# Side-chain requirements for a minibinder against a DUF2493 protein

A site that combines exposed hydrophobic side chains with charged and polar groups poses a double problem: a binder must cover the nonpolar surface while compensating any polar group that it deprives of water. The DUF2493 domain-containing protein considered here, from a marine sediment metagenome, presents such a site across its helices and adjoining loops. All structures and outcomes below come from computed models of the complex, and none is measured.

Target sequence: MKVIVCGDRHWIGWAAIKRELERLPSDTVIIHGAAKGADTIAGVLGVRMGLEVRVYPAEWEQFGRAAGAIRNKWMLDARPNLVLAFHNDIRRSRGTANMIGIARKKGVEVKLFED

Starting minibinder, 94 residues: GLVTVTASAEEAEELLQALAIGQTIVDDFPEEDQKILEEQAKKLQDFLLKIFSGGENSEETETITIELPESFKAAENMTAEELKELFEKIKKEN

Co-folded model of the target and the binder:
């Protein structure tokens, strides 16, 4: 199972992320975009749980302001089964809102968590 | 100043919380301090990844040395909990 984790770059609630990751199958691959907050927490917790973690950093130098959206598309090209998004105010988010939007257009399940 | 943090797997949750809090305060600091903080956040993340790759049953302590701006007034040697508390204090002040 391949799961994207995204969310608020200021997310500190690691317990919420841990709880959701613990529900996943033991052969789960965690995918994240190397952002601060939710991405960082998910990557560390994924390793702690013995899961494979795949990291897709944005190429800011090459693509400038578009780098985040391009990176999100690259993560979606890996054919994830699920997106977990951790954000308290999606209306103020650009990267997380983009990830949710493109995942839904491709028929990928999205779960949004607020803390 | 240079700060040495010693942590075991049992203390790693406190250090993960310190990392998460530290990432929230980076944008509040001058640009020169932001570069330092981002580099140290990466070092802390890599350190946590190393600890957790060693397994939960490891009782070994490991150390990491990070550089924090002088304005943080950090001690030269800190536990994971002390580092978390320092970052919480700085977050409240900014």
């Amino acid at each position: 199972m391949k799961v994207i984790v995204c969310g608020d770059r200021h997310w500190i609630g690691w317990a919420a992320i841990k709880r959701e990751l613990e529900r996943l199958p033991s052969d789960t691959v965690i995918i994240h975009g190397a952002a601060k907050g939710a991405d960082t927490i998910a990557g560390v917790l994924g390793v702690r749980m013995g899961l494979e973690v795949r990291v897709y950093p944005a190429e800011w130098e090459q693509f400038g302001r578009a780098a985040g959206a391009i990176r999100n598309k690259w993560m979606l090209d890996a054919r994830p089964n699920l997106v977990l998004a951790f954000h308290n105010d999606i209306r103020r988010s650009r990267g997380t809102a983009n990830m949710i939007g493109i995942a839904r257009k491709k028929g990928v399940e999205v779960k949004l968590f607020e803390d | 100043g240079l700060v040495t943090v010693t942590a075991s797997a049992e203390e790693a949750e406190e250090l993960l919380q310190a990392l998460a809090i530290g990432q929230t305060i980076v944008d509040d600091f001058p640009e020169e301090d932001q570069k330092i903080l981002e580099e140290q956040a990466k070092k802390l993340q890599d350190f946590l990844l190393k600890i957790f790759s060693g397994g939960e049953n490891s009782e070994e302590t490991e150390t990491i040395t990070i550089e924090l701006p002088e304005s943080f007034k950090a001690a030269e040697n800190m536990t994971a909990e002390e580092l978390k508390e320092l970052f919480e204090k700085i977050k409240k002040e900014n």

The starting binder engages the site with two helices. On helix 1, Leu16 and Ala20 meet a nonpolar target surface that includes Ile12, Trp14, Ile41 and Val44, while Gln23 reaches target Gly37 and Thr40. On helix 2, Leu49 and Phe52 cover target Val44 and Val47. Binder Glu13 pairs with target Arg48, and binder Asp27 and Glu38 with target Lys36. Each round mutates the incumbent, the best binder so far, and is judged against it; mutations carry forward only when the variant ranks better.

## 1. Gln23 to Met

Mutating binder Gln23 to Met makes the design rank worse. Glutamine lies against target Lys36 and Thr40 and hydrogen-bonds to Thr40 and the Gly37 backbone. Methionine keeps the packing but lacks the amide, and binder Leu19 also loses contact with Thr40. The missing hydrogen bonds probably account for the decline.

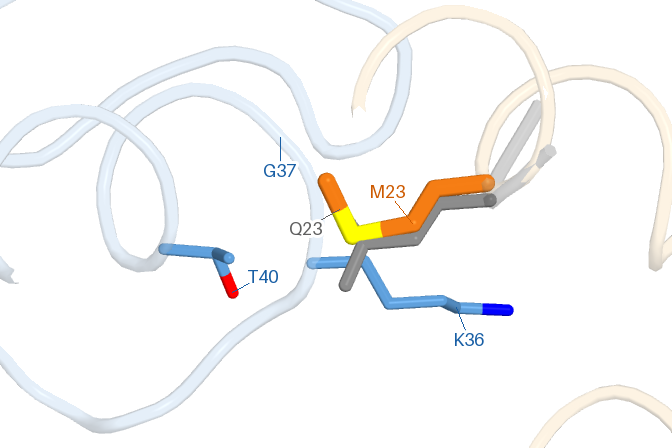
Gln23 to Met, with the old side chain in gray, the new in orange, and target Lys36, Gly37 and Thr40 in blue. These views use one predicted model apiece and draw its polar contacts as dashes; some don't hold up in repeat predictions, and the text doesn't count them.

## 2. Gln23 to Glu, Phe52 to Tyr

With binder Gln23 changed to Glu and Phe52 to Tyr, the design ranks far worse. No reliable complex emerges. Glutamate cannot donate hydrogen bonds as glutamine does, and tyrosine adds a hydroxyl to a ring that rests on target Val44, Val47 and Arg48. Either could be responsible.

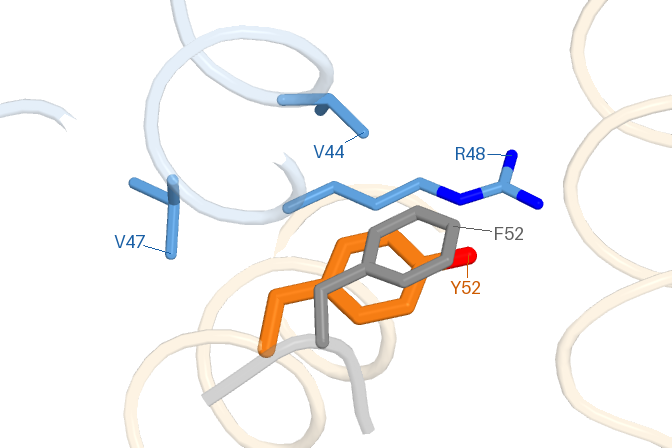
Phe52 to Tyr beside target Val44, Val47 and Arg48.

## 3. Asp27 to Glu, Leu48 to Lys

The binder mutations Asp27 to Glu and Leu48 to Lys greatly weaken the modelled interaction. The first lengthens a salt-bridge partner of target Lys36; the second puts a charge on helix 2 where leucine only grazes target Val44. With the binder's placement uncertain, the cause is unresolved.

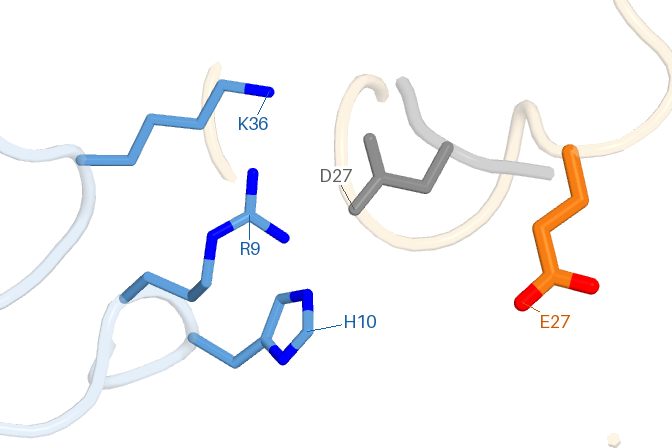
Asp27 to Glu, overlaid on the earlier pose, near target Arg9, His10 and Lys36.

## 4. Leu16 to Arg, Ala20 to Met, Gln23 to Glu, Asp27 to Phe

Changing binder Leu16 to Arg, Ala20 to Met, Gln23 to Glu and Asp27 to Phe gives a far worse rank. The model finds no convincing arrangement. Plausible costs include a charge against target Trp14, Ile41, Val44 and Leu45, crowding where alanine sat, and removal of an acid beside target Lys36.

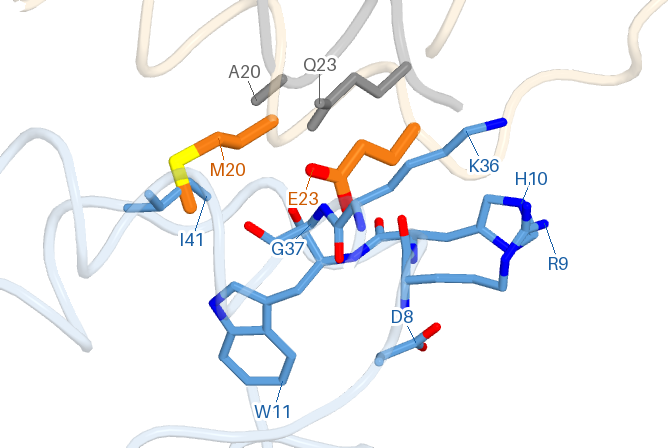
Ala20 to Met and Gln23 to Glu, overlaid on the earlier pose, with target residues including His10, Trp11, Lys36 and Ile41.

## 5. Thr24 to Ser

Binder Thr24 to Ser ranks far better, and the variant becomes the incumbent. Both residues touch target His10, but binder Ile21 now also meets target Ile12. Removing threonine's methyl group may let helix 1 settle against this loop, although the small contact change hardly explains so large a gain.

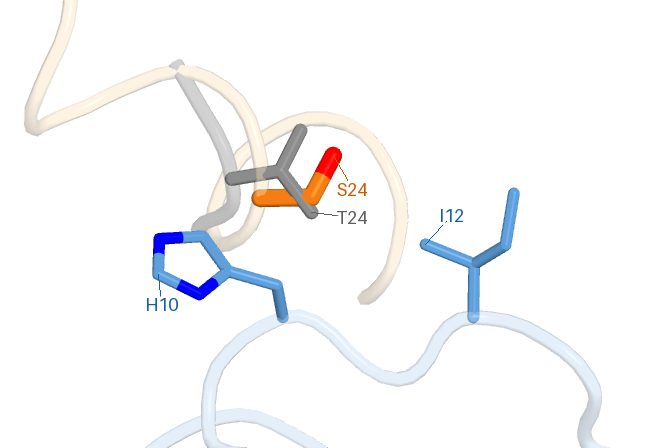
Thr24 to Ser beside target His10 and Ile12.

## 6. Leu16 to Phe, Ala20 to Val, Ile21 to Val, Phe52 to Arg

Together, binder Leu16 to Phe, Ala20 to Val, Ile21 to Val and Phe52 to Arg rank far worse. The complex is too uncertain to interpret. The helix 1 mutations remain hydrophobic but reshape the face meeting target Ile12 and Ile41, while arginine may be repelled by target Arg48.

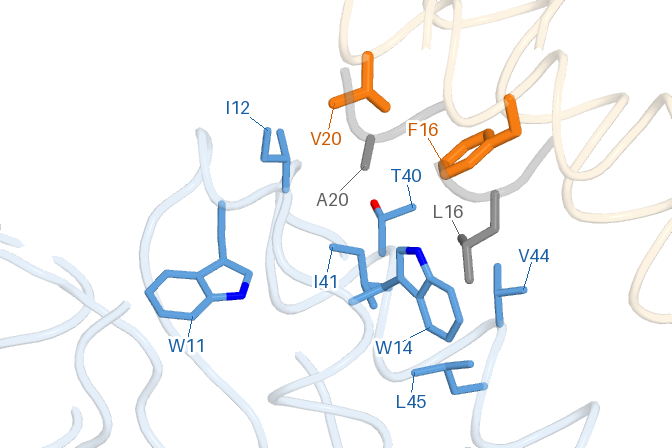
Leu16 to Phe and Ala20 to Val, overlaid on the earlier pose, with target residues including Ile12, Trp14, Ile41 and Val44.

## 7. Gln23 to Met, Ser24 to Thr, Val26 to Ile, Leu49 to Glu

The modelled interaction gets much weaker with binder Gln23 to Met, Ser24 to Thr, Val26 to Ile and Leu49 to Glu. The binder sits differently: positions 23, 24 and 26 leave the target's His10 and Lys36 loops for Trp14. Glu49 finds no stable partner, whereas leucine covered target Val44 and Val47. No single mutation can be blamed for the shift.

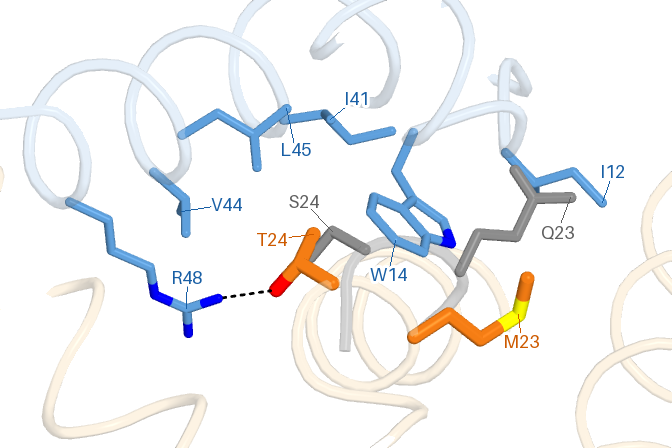
Ser24 to Thr and Gln23 to Met, with the old binder overlaid on the new pose, near target Trp14, Leu45 and Arg48.

## 8. Phe52 to Val

On its own, binder Phe52 to Val ranks far worse. The binder can no longer be placed reliably. Valine is probably too short to span target Val44, Val47 and Arg48 as the ring does, suggesting that hydrophobicity alone is insufficient here.

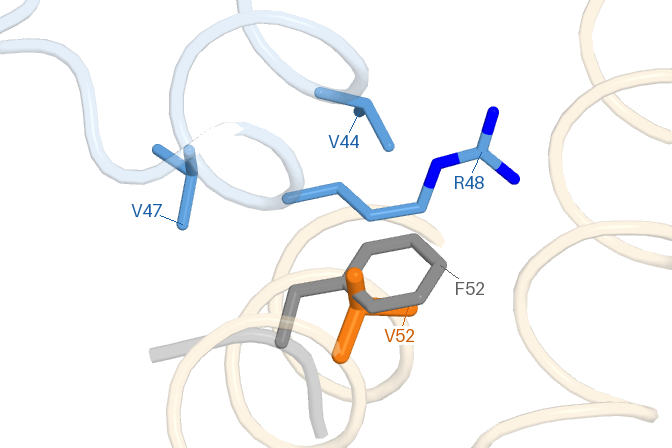
Phe52 to Val, overlaid on the earlier pose, beside target Val44, Val47 and Arg48.

## 9. Gln23 to Leu, Leu49 to Ile

Pairing binder Gln23 to Leu with Leu49 to Ile sharply weakens the modelled interaction. Leu23 still touches target Lys36 and Thr40 but forms no hydrogen bonds, and Ile49 retains target Val47 without Val44. Binder Leu19 and Phe52 also lose Thr40 and Val47, respectively, suggesting a looser fit along both helices.

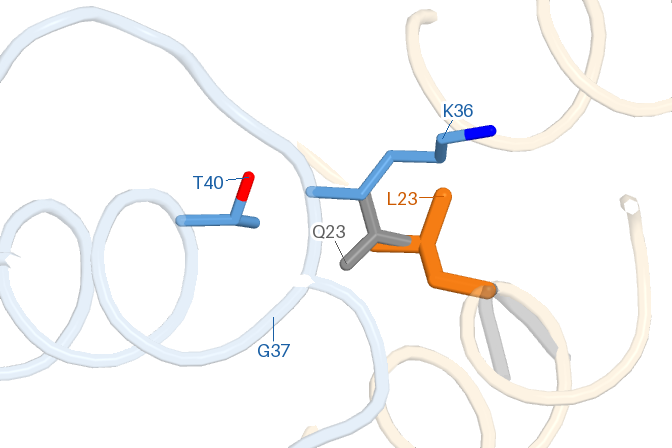
Gln23 to Leu beside target Lys36, Gly37 and Thr40.

## 10. Leu19 to Asn, Leu48 to Tyr

A binder carrying Leu19 to Asn and Leu48 to Tyr ranks far worse. In the incumbent, these leucines rest against target Thr40 and Val44, respectively. A polar amide and a bulky ring may each fit less well, but the variant yields no dependable structure to show it.

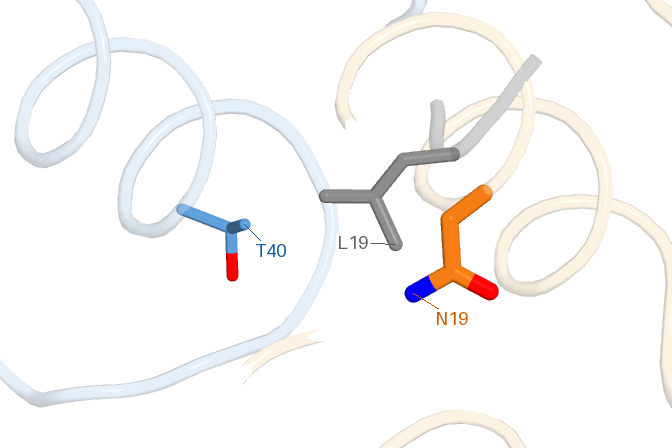
Leu19 to Asn beside target Thr40.

## 11. Gly54 to Ser

Binder Gly54 to Ser leaves the rank essentially unchanged, so glycine stays. Neither residue makes a persistent target contact from this helix 2 position, consistent with the neutral result.

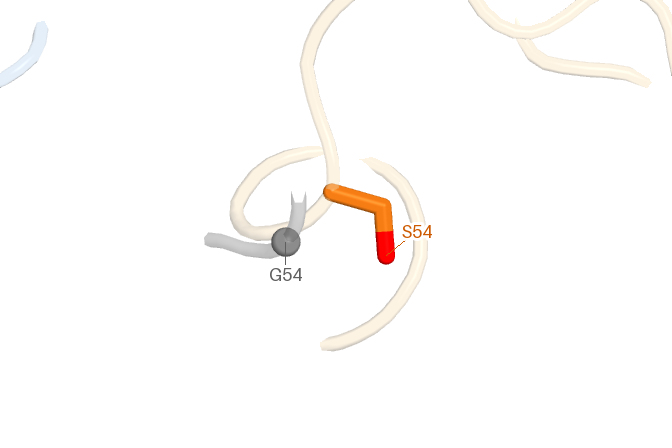
Gly54 to Ser, with no target residue close enough to be drawn.

## 12. Gln17 to Ser, Ser71 to Lys

Binder Gln17 to Ser and Ser71 to Lys strengthen the modelled interaction, and both carry forward. Ser17 keeps the hydrogen bond to target Trp14 but gives up glutamine's packing there and its bond to the target Ile12 backbone. Binder Glu13 also disengages from target Arg48, while loop position 71 has no lasting target contact before or after. These changes do not explain the gain.

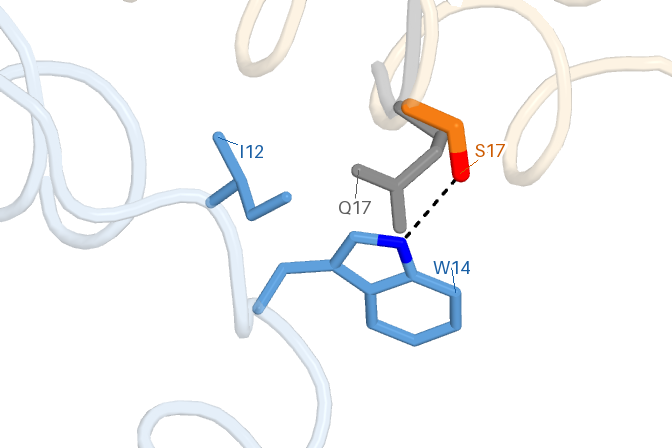
Gln17 to Ser beside target Ile12 and Trp14.

## 13. Gln23 to Met, Asn57 to Asp

Combining binder Gln23 to Met with Asn57 to Asp ranks far worse. No trustworthy complex results. Methionine again removes the amide that bonds to target Gly37 and Thr40. The steeper fall than in round 1 could reflect the changed incumbent or the added loop charge, although Asn57 has no consistent target contact.

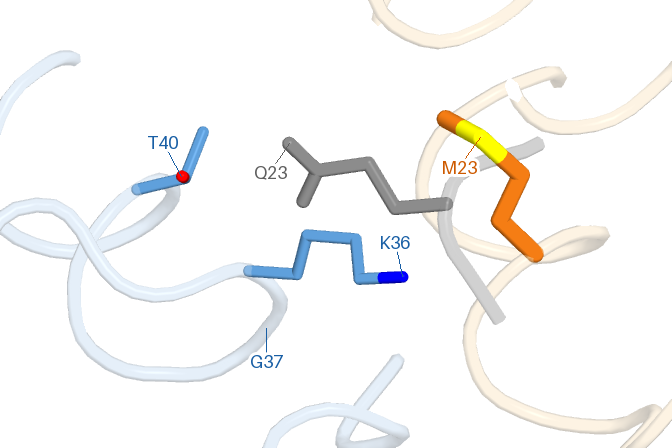
Gln23 to Met, overlaid on the earlier pose, near target Lys36, Gly37 and Thr40.

## 14. Glu38 to Asp

Shortening binder Glu38 to Asp makes the modelled interaction far weaker. The binding geometry becomes uncertain even though the charge is conserved. Glutamate reaches from helix 2 to form a salt bridge with target Lys36, and aspartate, one methylene shorter, may not span that gap.

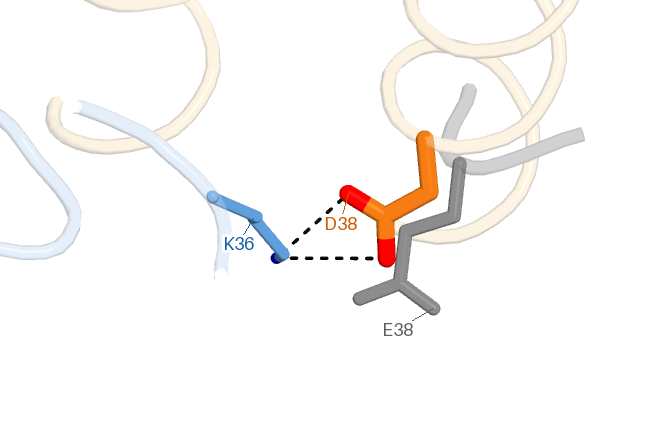
Glu38 to Asp beside target Lys36.

## 15. Gln23 to Met, Glu38 to Asp

Binder Gln23 to Met and Glu38 to Asp together rank far worse. Again the model cannot place the binder with confidence. Both original residues engage the target loop bearing Lys36, and each mutation has already proved unfavorable alone.

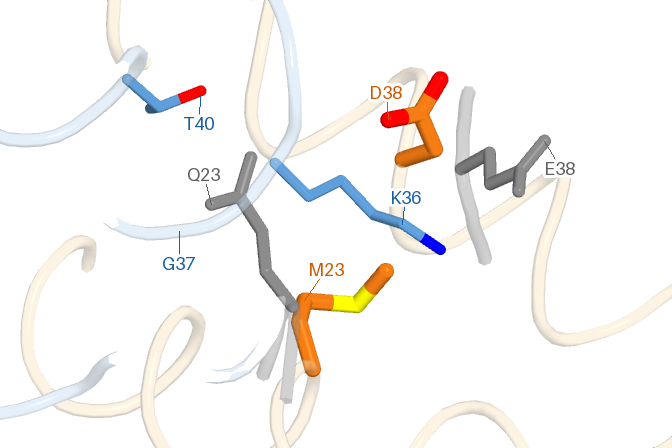
Gln23 to Met and Glu38 to Asp, overlaid on the earlier pose, near target Lys36, Gly37 and Thr40.

## 16. Ala9 to Leu, Ala41 to Leu, Gln45 to Glu, Leu49 to Val

With binder Ala9 to Leu, Ala41 to Leu, Gln45 to Glu and Leu49 to Val, the design ranks better and becomes the incumbent. Neither new leucine consistently meets the target, Glu45 preserves contact with target Thr40, and Val49 keeps target Val47 but loses Val44. Elsewhere, binder Glu13 regains its packing and salt bridge with target Arg48, and binder Val26 leans against target Lys36 as binder Asp27 loses its bridge to that lysine. The benefit may be indirect and belongs to the set as a whole.

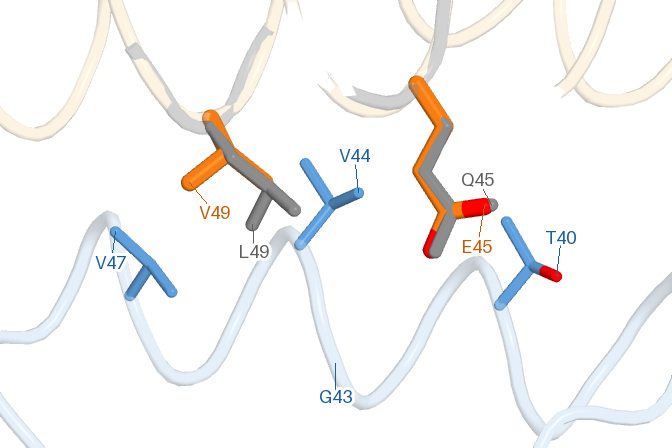
Leu49 to Val and Gln45 to Glu beside target Thr40, Gly43, Val44 and Val47.

## 17. Ser17 to Met, Asp27 to Glu

Binder Ser17 to Met and Asp27 to Glu weaken the modelled interaction, and the incumbent stands. Met17 trades the hydrogen bond to target Trp14 for nonpolar contact. Glu27 keeps aspartate's hydrogen bond to target His10 and adds a salt bridge with target Arg9, but binder Val26 and Leu48 lose target Lys36 and Val44, respectively. The new ion pair apparently does not repay the losses.

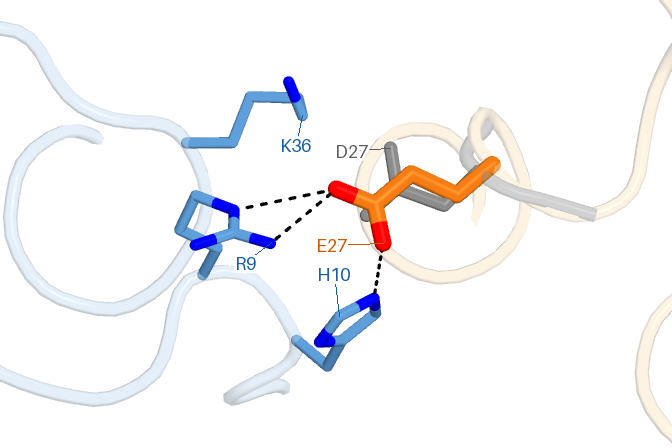
Asp27 to Glu beside target Arg9, His10 and Lys36.

## What the target asks of a binder

The best design is that of round 16, which ranks far better than the start and has a confidently predicted interface. It carries Ala9 to Leu, Gln17 to Ser, Thr24 to Ser, Ala41 to Leu, Gln45 to Glu, Leu49 to Val and Ser71 to Lys.

Final sequence: GLVTVTASLEEAEELLSALAIGQSIVDDFPEEDQKILEEQLKKLEDFLVKIFSGGENSEETETITIELPEKFKAAENMTAEELKELFEKIKKEN

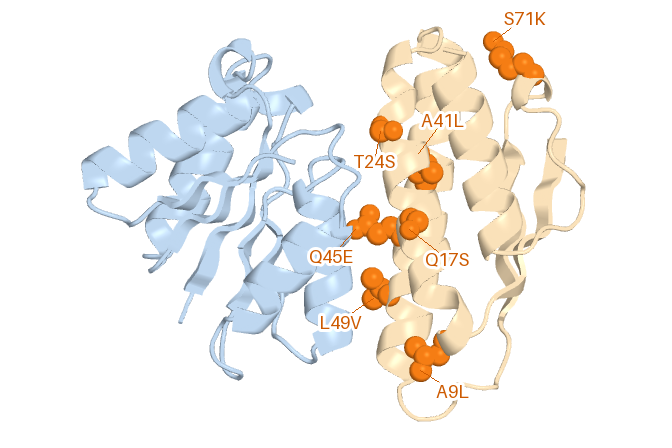
The final complex, with the target in pale blue, the binder in pale orange, and side chains that differ from the start as orange spheres.

The predictions favor a binder with precisely sized polar groups along the target's loops: the Gln23 amide for target Gly37 and Thr40, the long acid Glu38 for target Lys36, and the small Ser24 beside target His10. They also favor the broad Phe52 ring against target Val44 and Arg48. Single mutations support each of these choices.

Less directly, they favor nonpolar binder residues at Leu16, Leu19, Ala20, Ile21, Leu48 and Val49, a small hydrogen-bonding residue at position 17 for target Trp14, and an acid at position 13 for target Arg48. They disfavor removing the amide at binder position 23, shortening 38 or 52, and branching 24. Charges on the binder's hydrophobic face also appear best avoided, although that evidence comes only from combined mutations.